A nanobody against an HPt domain-containing protein

The surface our binder covers is a set of helices on an HPt domain-containing protein from Aurantimonadaceae. Leucine, valine, isoleucine and alanine side chains lie there among polar and charged ones. The binder is a 118-residue nanobody, whose binding loops are called CDR1, CDR2 and CDR3. All structures and binding effects here come from computed models of the complex, not from measurement.

The target sequence is: MARLQEREHGEGSAGVHPSRRSPIDLVHLCRQTAGNTALESEVLGLLVIQIERVRPVIETACESERKRLAHALKGASRNLGAFCLADAAEHLEQAPADQAAMAALLEELENTGRFAREMTAG

The starting nanobody is: EVQLVESGGGLVQPGGSLTLSCAASGSTFSIDFMAWYRQAPGKKRELVAGIISGGETAYMDSVKGRFTISRDNAKNSVYLQMNSLRAEDTAVYYCAASDFDPFNPDYWGQGTLVTVSS

Predicted complex (target, then binder):
Amino acid sequence: MARLQEREHGEGSAGVHPSRRSPIDLVHLCRQTAGNTALESEVLGLLVIQIERVRPVIETACESERKRLAHALKGASRNLGAFCLADAAEHLEQAPADQAAMAALLEELENTGRFAREMTAG
Amino acid sequence: EVQLVESGGGLVQPGGSLTLSCAASGSTFSIDFMAWYRQAPGKKRELVAGIISGGETAYMDSVKGRFTISRDNAKNSVYLQMNSLRAEDTAVYYCAASDFDPFNPDYWGQGTLVTVSS
Repeated sequence: MARLQEREHGEGSAGVHPSRRSPIDLVHLCRQTAGNTALESEVLGLLVIQIERVRPVIETACESERKRLAHALKGASRNLGAFCLADAAEHLEQAPADQAAMAALLEELENTGRFAREMTAG
Repeated sequence: EVQLVESGGGLVQPGGSLTLSCAASGSTFSIDFMAWYRQAPGKKRELVAGIISGGETAYMDSVKGRFTISRDNAKNSVYLQMNSLRAEDTAVYYCAASDFDPFNPDYWGQGTLVTVSS
């Protein structure tokens, strides 16, 4: 069981555990897959692989293509419950040439990919 | 700005085989997910099989071992080899694609009818 003292972000709280927000919201993900099950899990596995591989594509795209990819990544990340990644994708969508927005997205891609790989290890 | 054109549908006997093809054209640089959906009369459209650019696939249970999805990245094309066809496979088959999101395809073809009937 993950150690969560409280669902908290935006408030300073001494003594809470390291991440206020995991890379993927497991409650949200459970809701998304509660329907059908084996196929949805296989498709989720494809999405995890896509997240792991999108880095070189988005780094090398021109600005218009990058904006399109960021928009798509934002939507997919929300479906996965990867809300930090979705926020980073939204910022890059709004500013495709911004190096800081790109760096933040790449960091969230790494965080989300690592978490998802551990979750779906097989 | 992405167009998907399906072909290969038709009438086939139970136990028979059929190959569906779909070509993507237009602004295809970022299309990573391609898939086949189907819709039988009075039923919801359902995912049959999906494939991403690296070759990884997903299949609905009822078609595993009978259907094979494949793609040719150079031609921006996806194929569905359907073997051991059954009456319940009768449907309009749709090609679908997205830049990234495999749960919500951005682009859809017009569909090709597959009828499995003796």

Numbering runs sequentially along each chain rather than by an antibody scheme. Substitutions are always in the binder, and each mutant is made from the best design so far, the parent sequence.

We begin with Glu56Asn/Asp99Glu/Asn104Asp. Glu56 in CDR2 lies against target Ile49 and forms a salt bridge with Arg53. In CDR3, Asp99 pairs with target Arg68, and Asn104 grazes target Asn79. What this mutant does to predicted binding is reduce it, so the parent stays. Glu99 keeps its salt bridge, but neutral Asn56 cannot, and CDR1 loses contacts with target Glu65 and Arg68. Any of these losses may contribute.

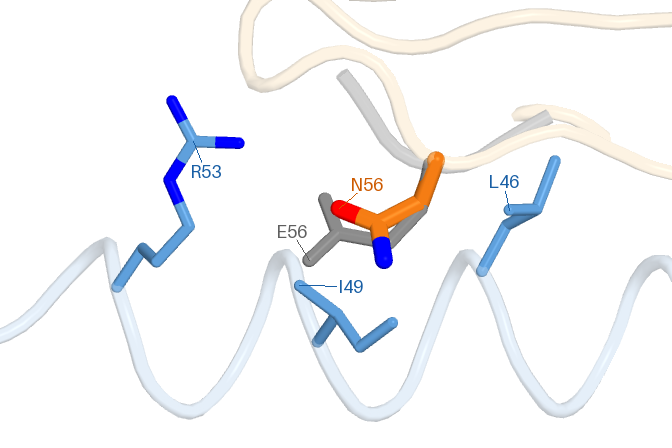
Glu56Asn beside target Leu46, Ile49 and Arg53, with the old side chain gray, the new one orange and target residues blue. Dashes in these pictures mark polar contacts in a single prediction; the discussion ignores those that don't recur across predictions.

Pro102Leu changes a CDR3 proline that rests on target Val43 and Leu47. Relative to the parent sequence, it is predicted to favor complex formation, and it is carried forward. Leucine keeps both contacts and adds target Leu46 and Gln50, while neighboring binder residues shift their packing. The longer nonpolar side chain probably covers this largely hydrophobic helix face more fully.

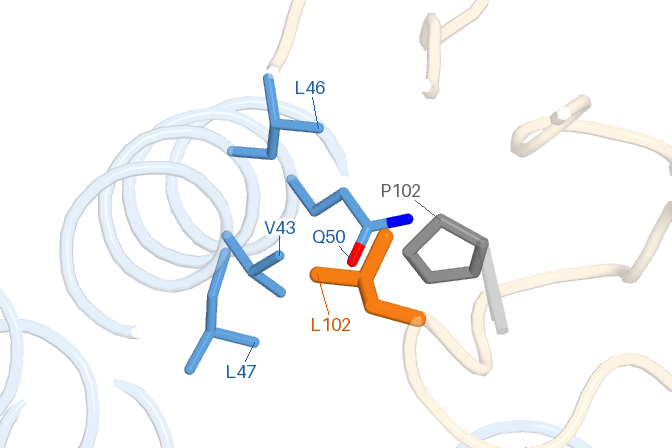
Pro102Leu with target Val43, Leu46, Leu47 and Gln50.

Asp101Glu lengthens a CDR3 residue that sits against target Ala76 and hydrogen-bonds to Asn79. The mutant is expected to bind far more weakly than the parent and is dropped. Glutamate only brushes target Gly75, Ala76 and Asn79, and the hydrogen bond is gone. Since the charge is unchanged, the extra methylene probably spoils a close fit.

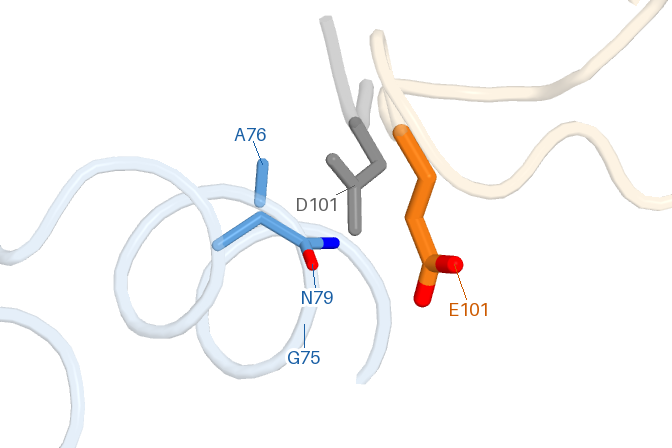
Asp101Glu with target Gly75, Ala76 and Asn79.

Phe33Tyr/Phe100Val/Phe103Leu replaces three phenylalanines. Phe33 in CDR1 skims target Leu46 and Gln50. In CDR3, Phe100 contacts target Gln50, Val54, Leu69, Ala72 and Leu73, and Phe103 contacts target Leu29, Gln32, Thr33, Val43 and Leu80. The predicted effect on binding is a large reduction, and the parent stands. Tyr33 gains packing on target Leu46, but Val100 retains only target Ala72 and Leu73 and loses a backbone hydrogen bond to Gln50. Leu103 retains only target Val43 and Leu80. The two smaller side chains probably leave nonpolar surface unfilled.

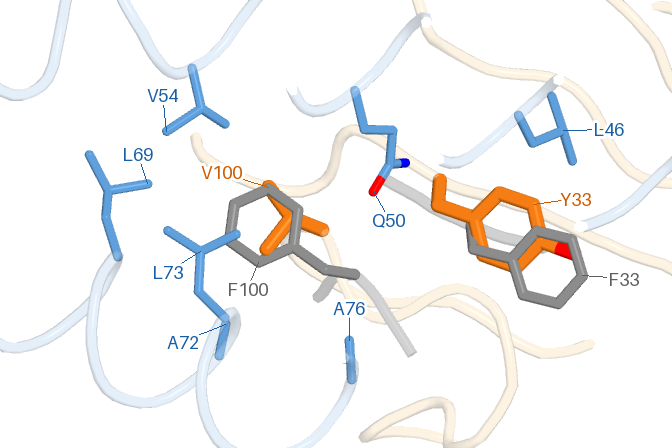
Phe100Val and Phe33Tyr with target Leu46, Gln50, Val54, Leu69, Ala72, Leu73 and Ala76.

In Phe29Tyr/Ala58Gly/Asp99Arg, the original Phe29 of CDR1 grazes target Arg68, Ala58 of CDR2 lies on target Glu42 and Leu46, and Asp99 meets target Ala72. Relative to the parent, the set strongly disfavors the modelled complex and is discarded. No reliable binding arrangement emerges, so we can only speculate: Arg99 may repel target Arg68, and glycine removes a packing methyl group.

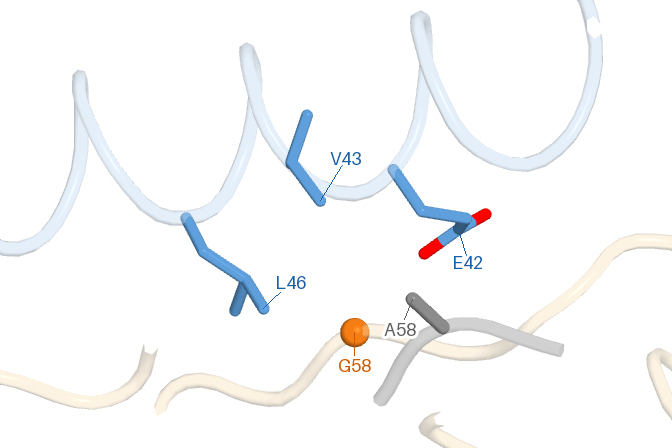
Ala58Gly with target Glu42, Val43 and Leu46.

Now take Thr57Val/Phe100His/Asn104Asp. Thr57 in CDR2 lightly touches target Glu42 and Leu46, Phe100 occupies the patch around target Val54 and Leu73, and Asn104 hydrogen-bonds to target Gln32 and rests on Asn79. Binding is expected to be far weaker than the parent's, so none is kept. The binder cannot be placed with confidence. A polar histidine may suit that nonpolar patch poorly, though the new charge at 104 is also a suspect.

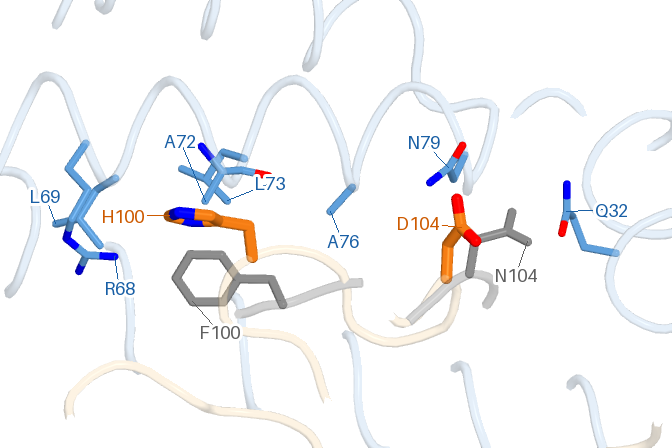
Phe100His and Asn104Asp, laid onto the parent's pose, with target Gln32, Arg68, Leu69, Ala72, Leu73, Ala76 and Asn79.

Asp101Pro returns to the aspartate that contacts target Ala76 and Asn79. What it does to computed binding is reduce it greatly, and the parent is retained. Proline lies against target Leu46 and Gln50 instead. Binder Leu102 leaves target Val43 and Leu46, and Phe100 loses its backbone hydrogen bond to target Gln50. The loop seems to sit differently, perhaps because proline restricts the backbone and offers no polar side chain.

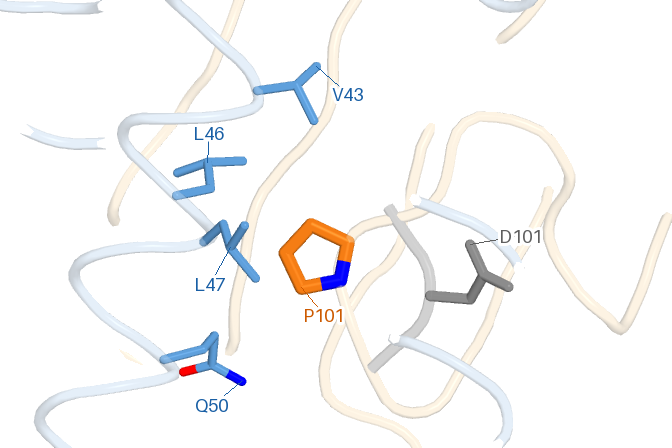
Asp101Pro, with the old binder laid onto the new pose, beside target Val43, Leu46, Leu47 and Gln50.

Ser30Trp/Gly54Thr/Asn104Tyr enlarges one residue in each loop. Ser30 hydrogen-bonds to target Arg68, Gly54 just reaches target Arg53, and Asn104 contacts target Gln32 and Asn79. Relative to the parent, the combination is predicted to disfavor binding and is set aside. Trp30 reaches target Val57 and Leu69, Thr54 meets target Arg53, and Tyr104 keeps both partners. Target Arg53 gains polar contacts with binder Asp32 and Ser53 but loses its bridge to Glu56. That loss and the missing Ser30 hydrogen bond may outweigh the gains.

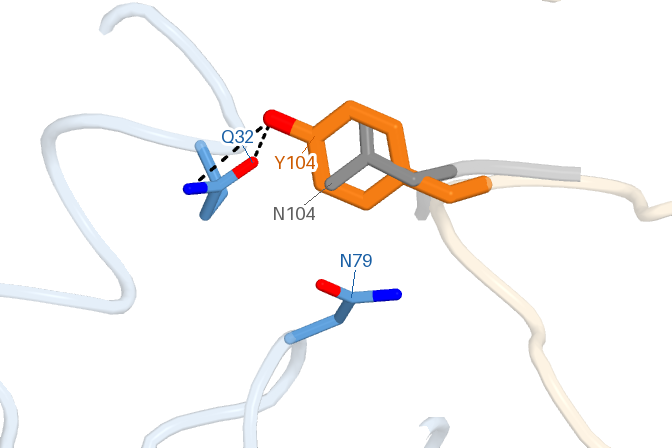
Asn104Tyr with target Gln32 and Asn79.

Glu56Gln neutralizes the residue that lies on target Ile49 and pairs with Arg53. The mutant is expected to show weaker binding than the parent and is not adopted. Glutamine still touches target Ile49, but the salt bridge disappears, as does the contact of binder Ile52 with target Gln50. The charge probably helps in this parent, and a new hydrogen bond from binder Ser53 to target Arg53 apparently does not make up for it.

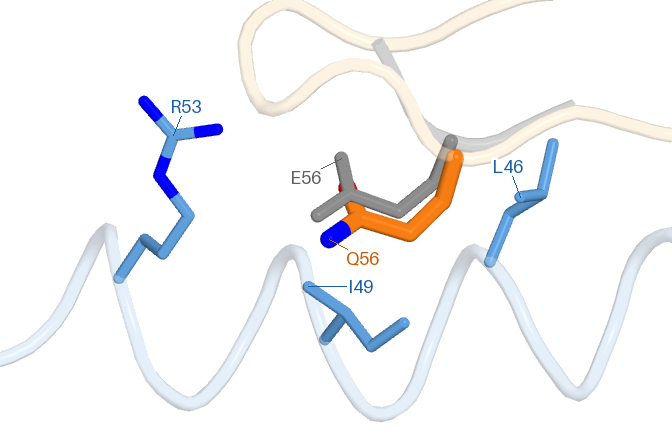
Glu56Gln with target Leu46, Ile49 and Arg53.

Consider Gly54Ala/Glu56Asn/Phe100Leu. Gly54 grazes target Arg53, Glu56 pairs with that arginine, and Phe100 spans target Gln50, Val54, Leu69, Ala72 and Leu73. What this mutant does to predicted binding is improve it, and it becomes the parent sequence. Ala54 rests against target Arg53, while Asn56 keeps target Ile49 without the salt bridge. Leu100 holds target Val54, Ala72 and Leu73 and the backbone hydrogen bond to Gln50, and binder Phe33 regains target Leu46. The added methyl or the leucine's fit may offset the lost charge, but we cannot credit any one substitution.

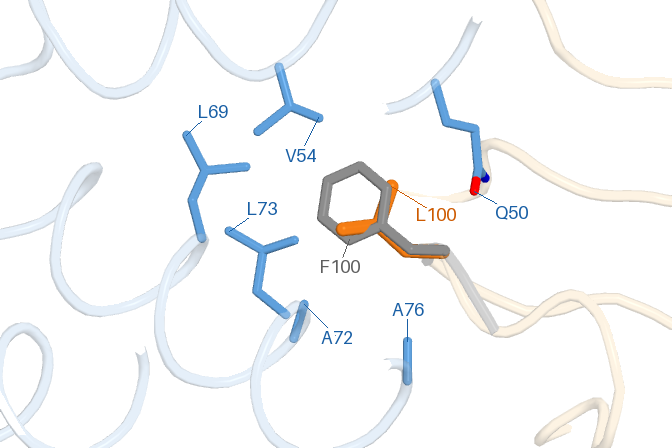
Phe100Leu with target Gln50, Val54, Leu69, Ala72, Leu73 and Ala76.

Ser30Asn/Thr57Ala/Asp99Glu alters three light contacts: Ser30 with target Arg68, Thr57 with target Glu42 and Leu46, and Asp99 with target Gln50, Arg68 and Ala72. Relative to the parent, it leaves predicted complex formation about the same and is not carried forward. Target Arg68 gains a hydrogen bond from Asn30 and a salt bridge from Glu99 but loses binder Phe29, and binder Leu100 slips off target Val54. Gains and losses may cancel.

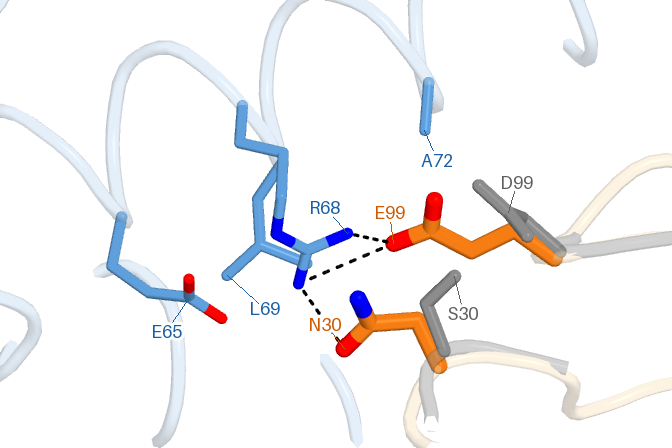
Asp99Glu and Ser30Asn with target Glu65, Arg68, Leu69 and Ala72.

Asp101Val puts a branched nonpolar residue where aspartate meets target Ala76 and Asn79. We expect weaker binding than the parent's from the model, so aspartate stays. Valine moves to target Leu46 and Gln50, taking over the backbone hydrogen bond from binder Leu100, which also loses target Val54. As with proline, giving up the bond to target Asn79 seems to let the loop shift.

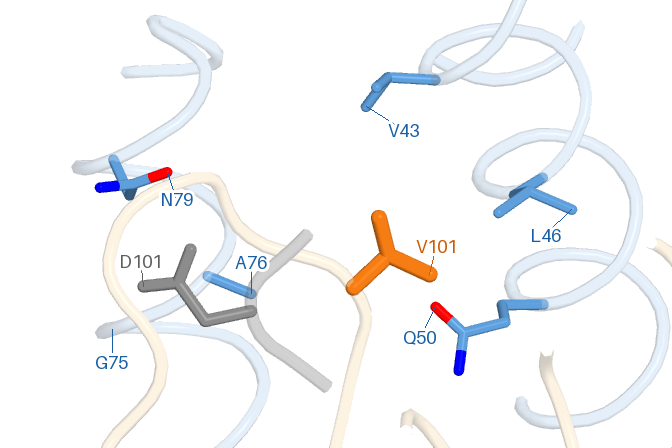
Asp101Val with target Val43, Leu46, Gln50, Gly75, Ala76 and Asn79.

Ser30Asn alone changes the CDR1 serine at the edge of target Arg68. What it does to modelled binding is essentially nothing, and the parent is unchanged. Asn30 settles against the arginine as binder Phe29 loses it, which looks like an even trade.

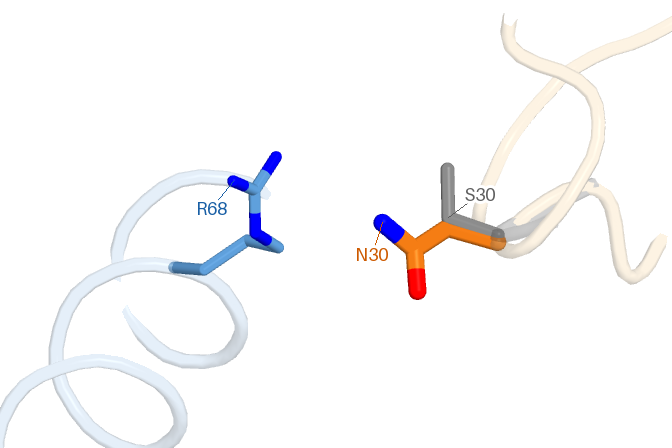
Ser30Asn with target Arg68.

In Ala54Ser/Thr57Ala/Asn104Asp, the original Ala54 lies on target Arg53, Thr57 skims target Glu42 and Leu46, and Asn104 rests on target Asn79. Relative to the parent, the set is predicted to disfavor the complex strongly and is dropped. There is no dependable structure to explain why. Asn104Asp has now appeared in three losing mutants, suggesting that an acid is unwelcome there, although none isolates it.

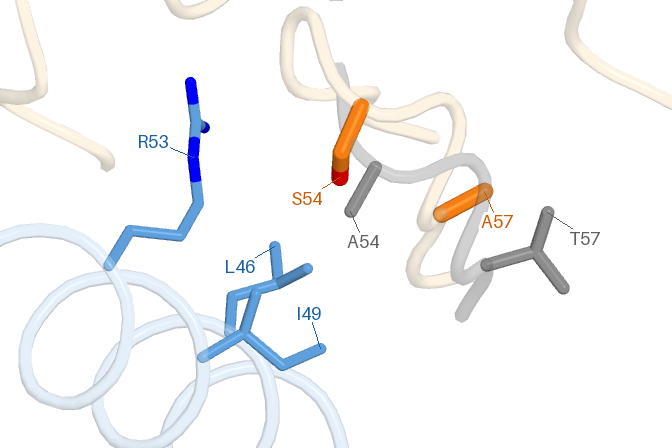
Ala54Ser and Thr57Ala with target Leu46, Ile49 and Arg53.

Thr57Ala by itself trims the threonine near target Glu42 and Leu46. This mutant is expected to bind on par with the parent, which we keep. Alanine makes the same faint contacts, so this side chain probably matters little. The preceding loss therefore points toward Ala54Ser, Asn104Asp or the combination.

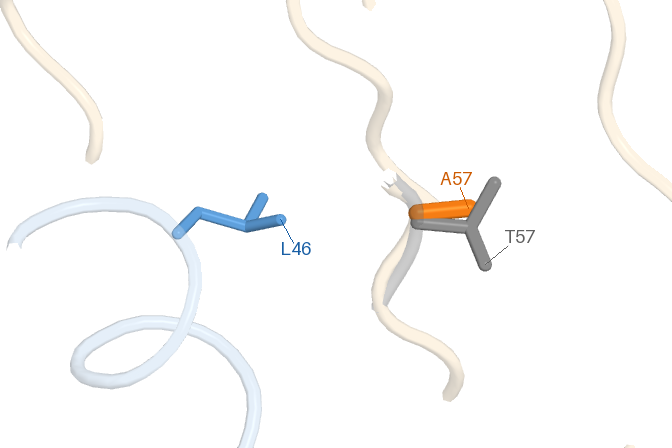
Thr57Ala with target Leu46.

Gly50Ser/Ala54Gly/Asp101Lys changes a CDR2 glycine that brushes target Leu46, the alanine on target Arg53, and the aspartate bonded to target Asn79. Its computed effect is to reduce binding sharply, and it is rejected. No trustworthy placement of the binder results. A long, positive lysine plausibly disrupts position 101, but the CDR2 substitutions may share the blame.

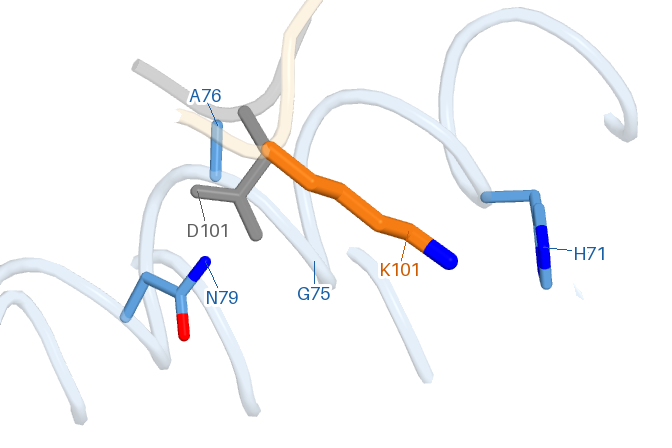
Asp101Lys with target His71, Gly75, Ala76 and Asn79.

In Ser30Gln/Tyr59Arg/Leu100Glu, the original Ser30 grazes target Arg68, the backbone of Tyr59 in CDR2 hydrogen-bonds to target Glu42, and Leu100 lies among target Val54, Ala72 and Leu73. Relative to the parent, predicted complex formation is heavily disfavored, and the parent remains. The model is too uncertain to give contacts. The cost of burying a carboxylate among nonpolar side chains makes Glu100 a likely contributor.

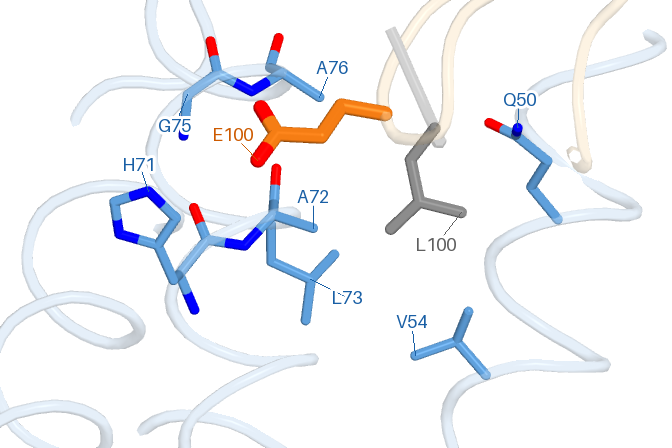
Leu100Glu, laid onto the parent's pose, with target Gln50, Val54, His71, Ala72, Leu73, Gly75 and Ala76.

Gly50Ser/Ile52Trp/Asp101Thr replaces the glycine near target Leu46, a CDR2 isoleucine on target Leu46, Ile49 and Gln50, and the aspartate on target Ala76 and Asn79. The mutant is expected to show far weaker binding than the parent and is discarded. Again no reliable complex is found. Tryptophan may crowd the helix, and threonine may not reproduce aspartate's hydrogen bond, but these effects cannot be separated.

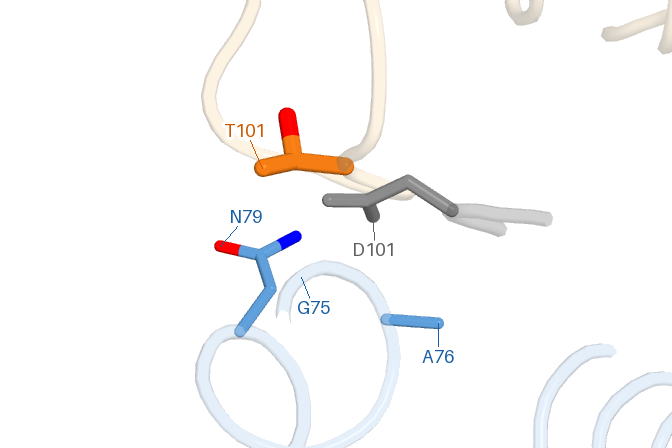
Asp101Thr with target Gly75, Ala76 and Asn79.

The best design overall is thus Gly54Ala/Glu56Asn/Phe100Leu/Pro102Leu. Its predicted binding is far better than that of the starting nanobody, and its interface is modelled with confidence.

Its sequence is: EVQLVESGGGLVQPGGSLTLSCAASGSTFSIDFMAWYRQAPGKKRELVAGIISAGNTAYMDSVKGRFTISRDNAKNSVYLQMNSLRAEDTAVYYCAASDLDLFNPDYWGQGTLVTVSS

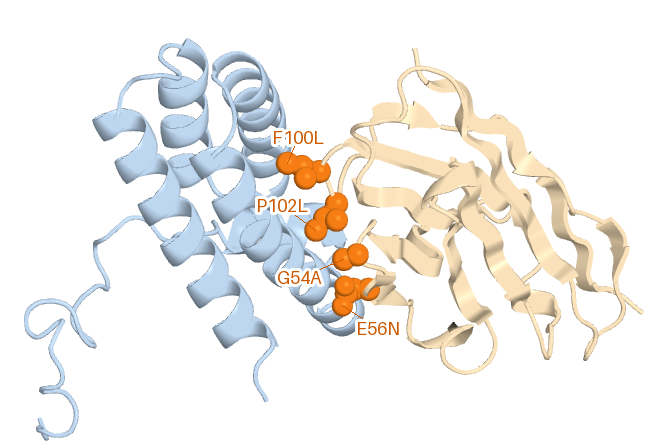
The whole final complex, with the target pale blue, the binder pale orange and the side chains that differ from the start as orange spheres.

For this target, the predictions favor a CDR3 that lays hydrophobic side chains on the helices around one short polar anchor. Leucine at 102 covers target Val43, Leu46, Leu47 and Gln50, and is the only substitution that improves the prediction alone. Position 100 accepts leucine or phenylalanine, both of which reach target Val54, Ala72 and Leu73 while the backbone bonds to Gln50. Phe103 spans target Leu29, Gln32, Thr33, Val43 and Leu80. The anchor is Asp101, hydrogen-bonded to target Asn79: glutamate, proline and valine each do worse there.

CDR2 supports this core, with Ile52 and Ala58 flanking target Leu46, Ala54 on target Arg53, and the Tyr59 backbone joining framework Lys64 at target Glu42. The salt bridge from position 56 appears useful but can be given up alongside other changes, while positions 30 and 57 tolerate modest substitutions without benefit. The predictions argue against replacing Asp101 and, less firmly because the substitutions come in groups, against small, polar or charged residues at 100, a smaller residue at 103, an acid at 104, and added bulk at 50 and 52.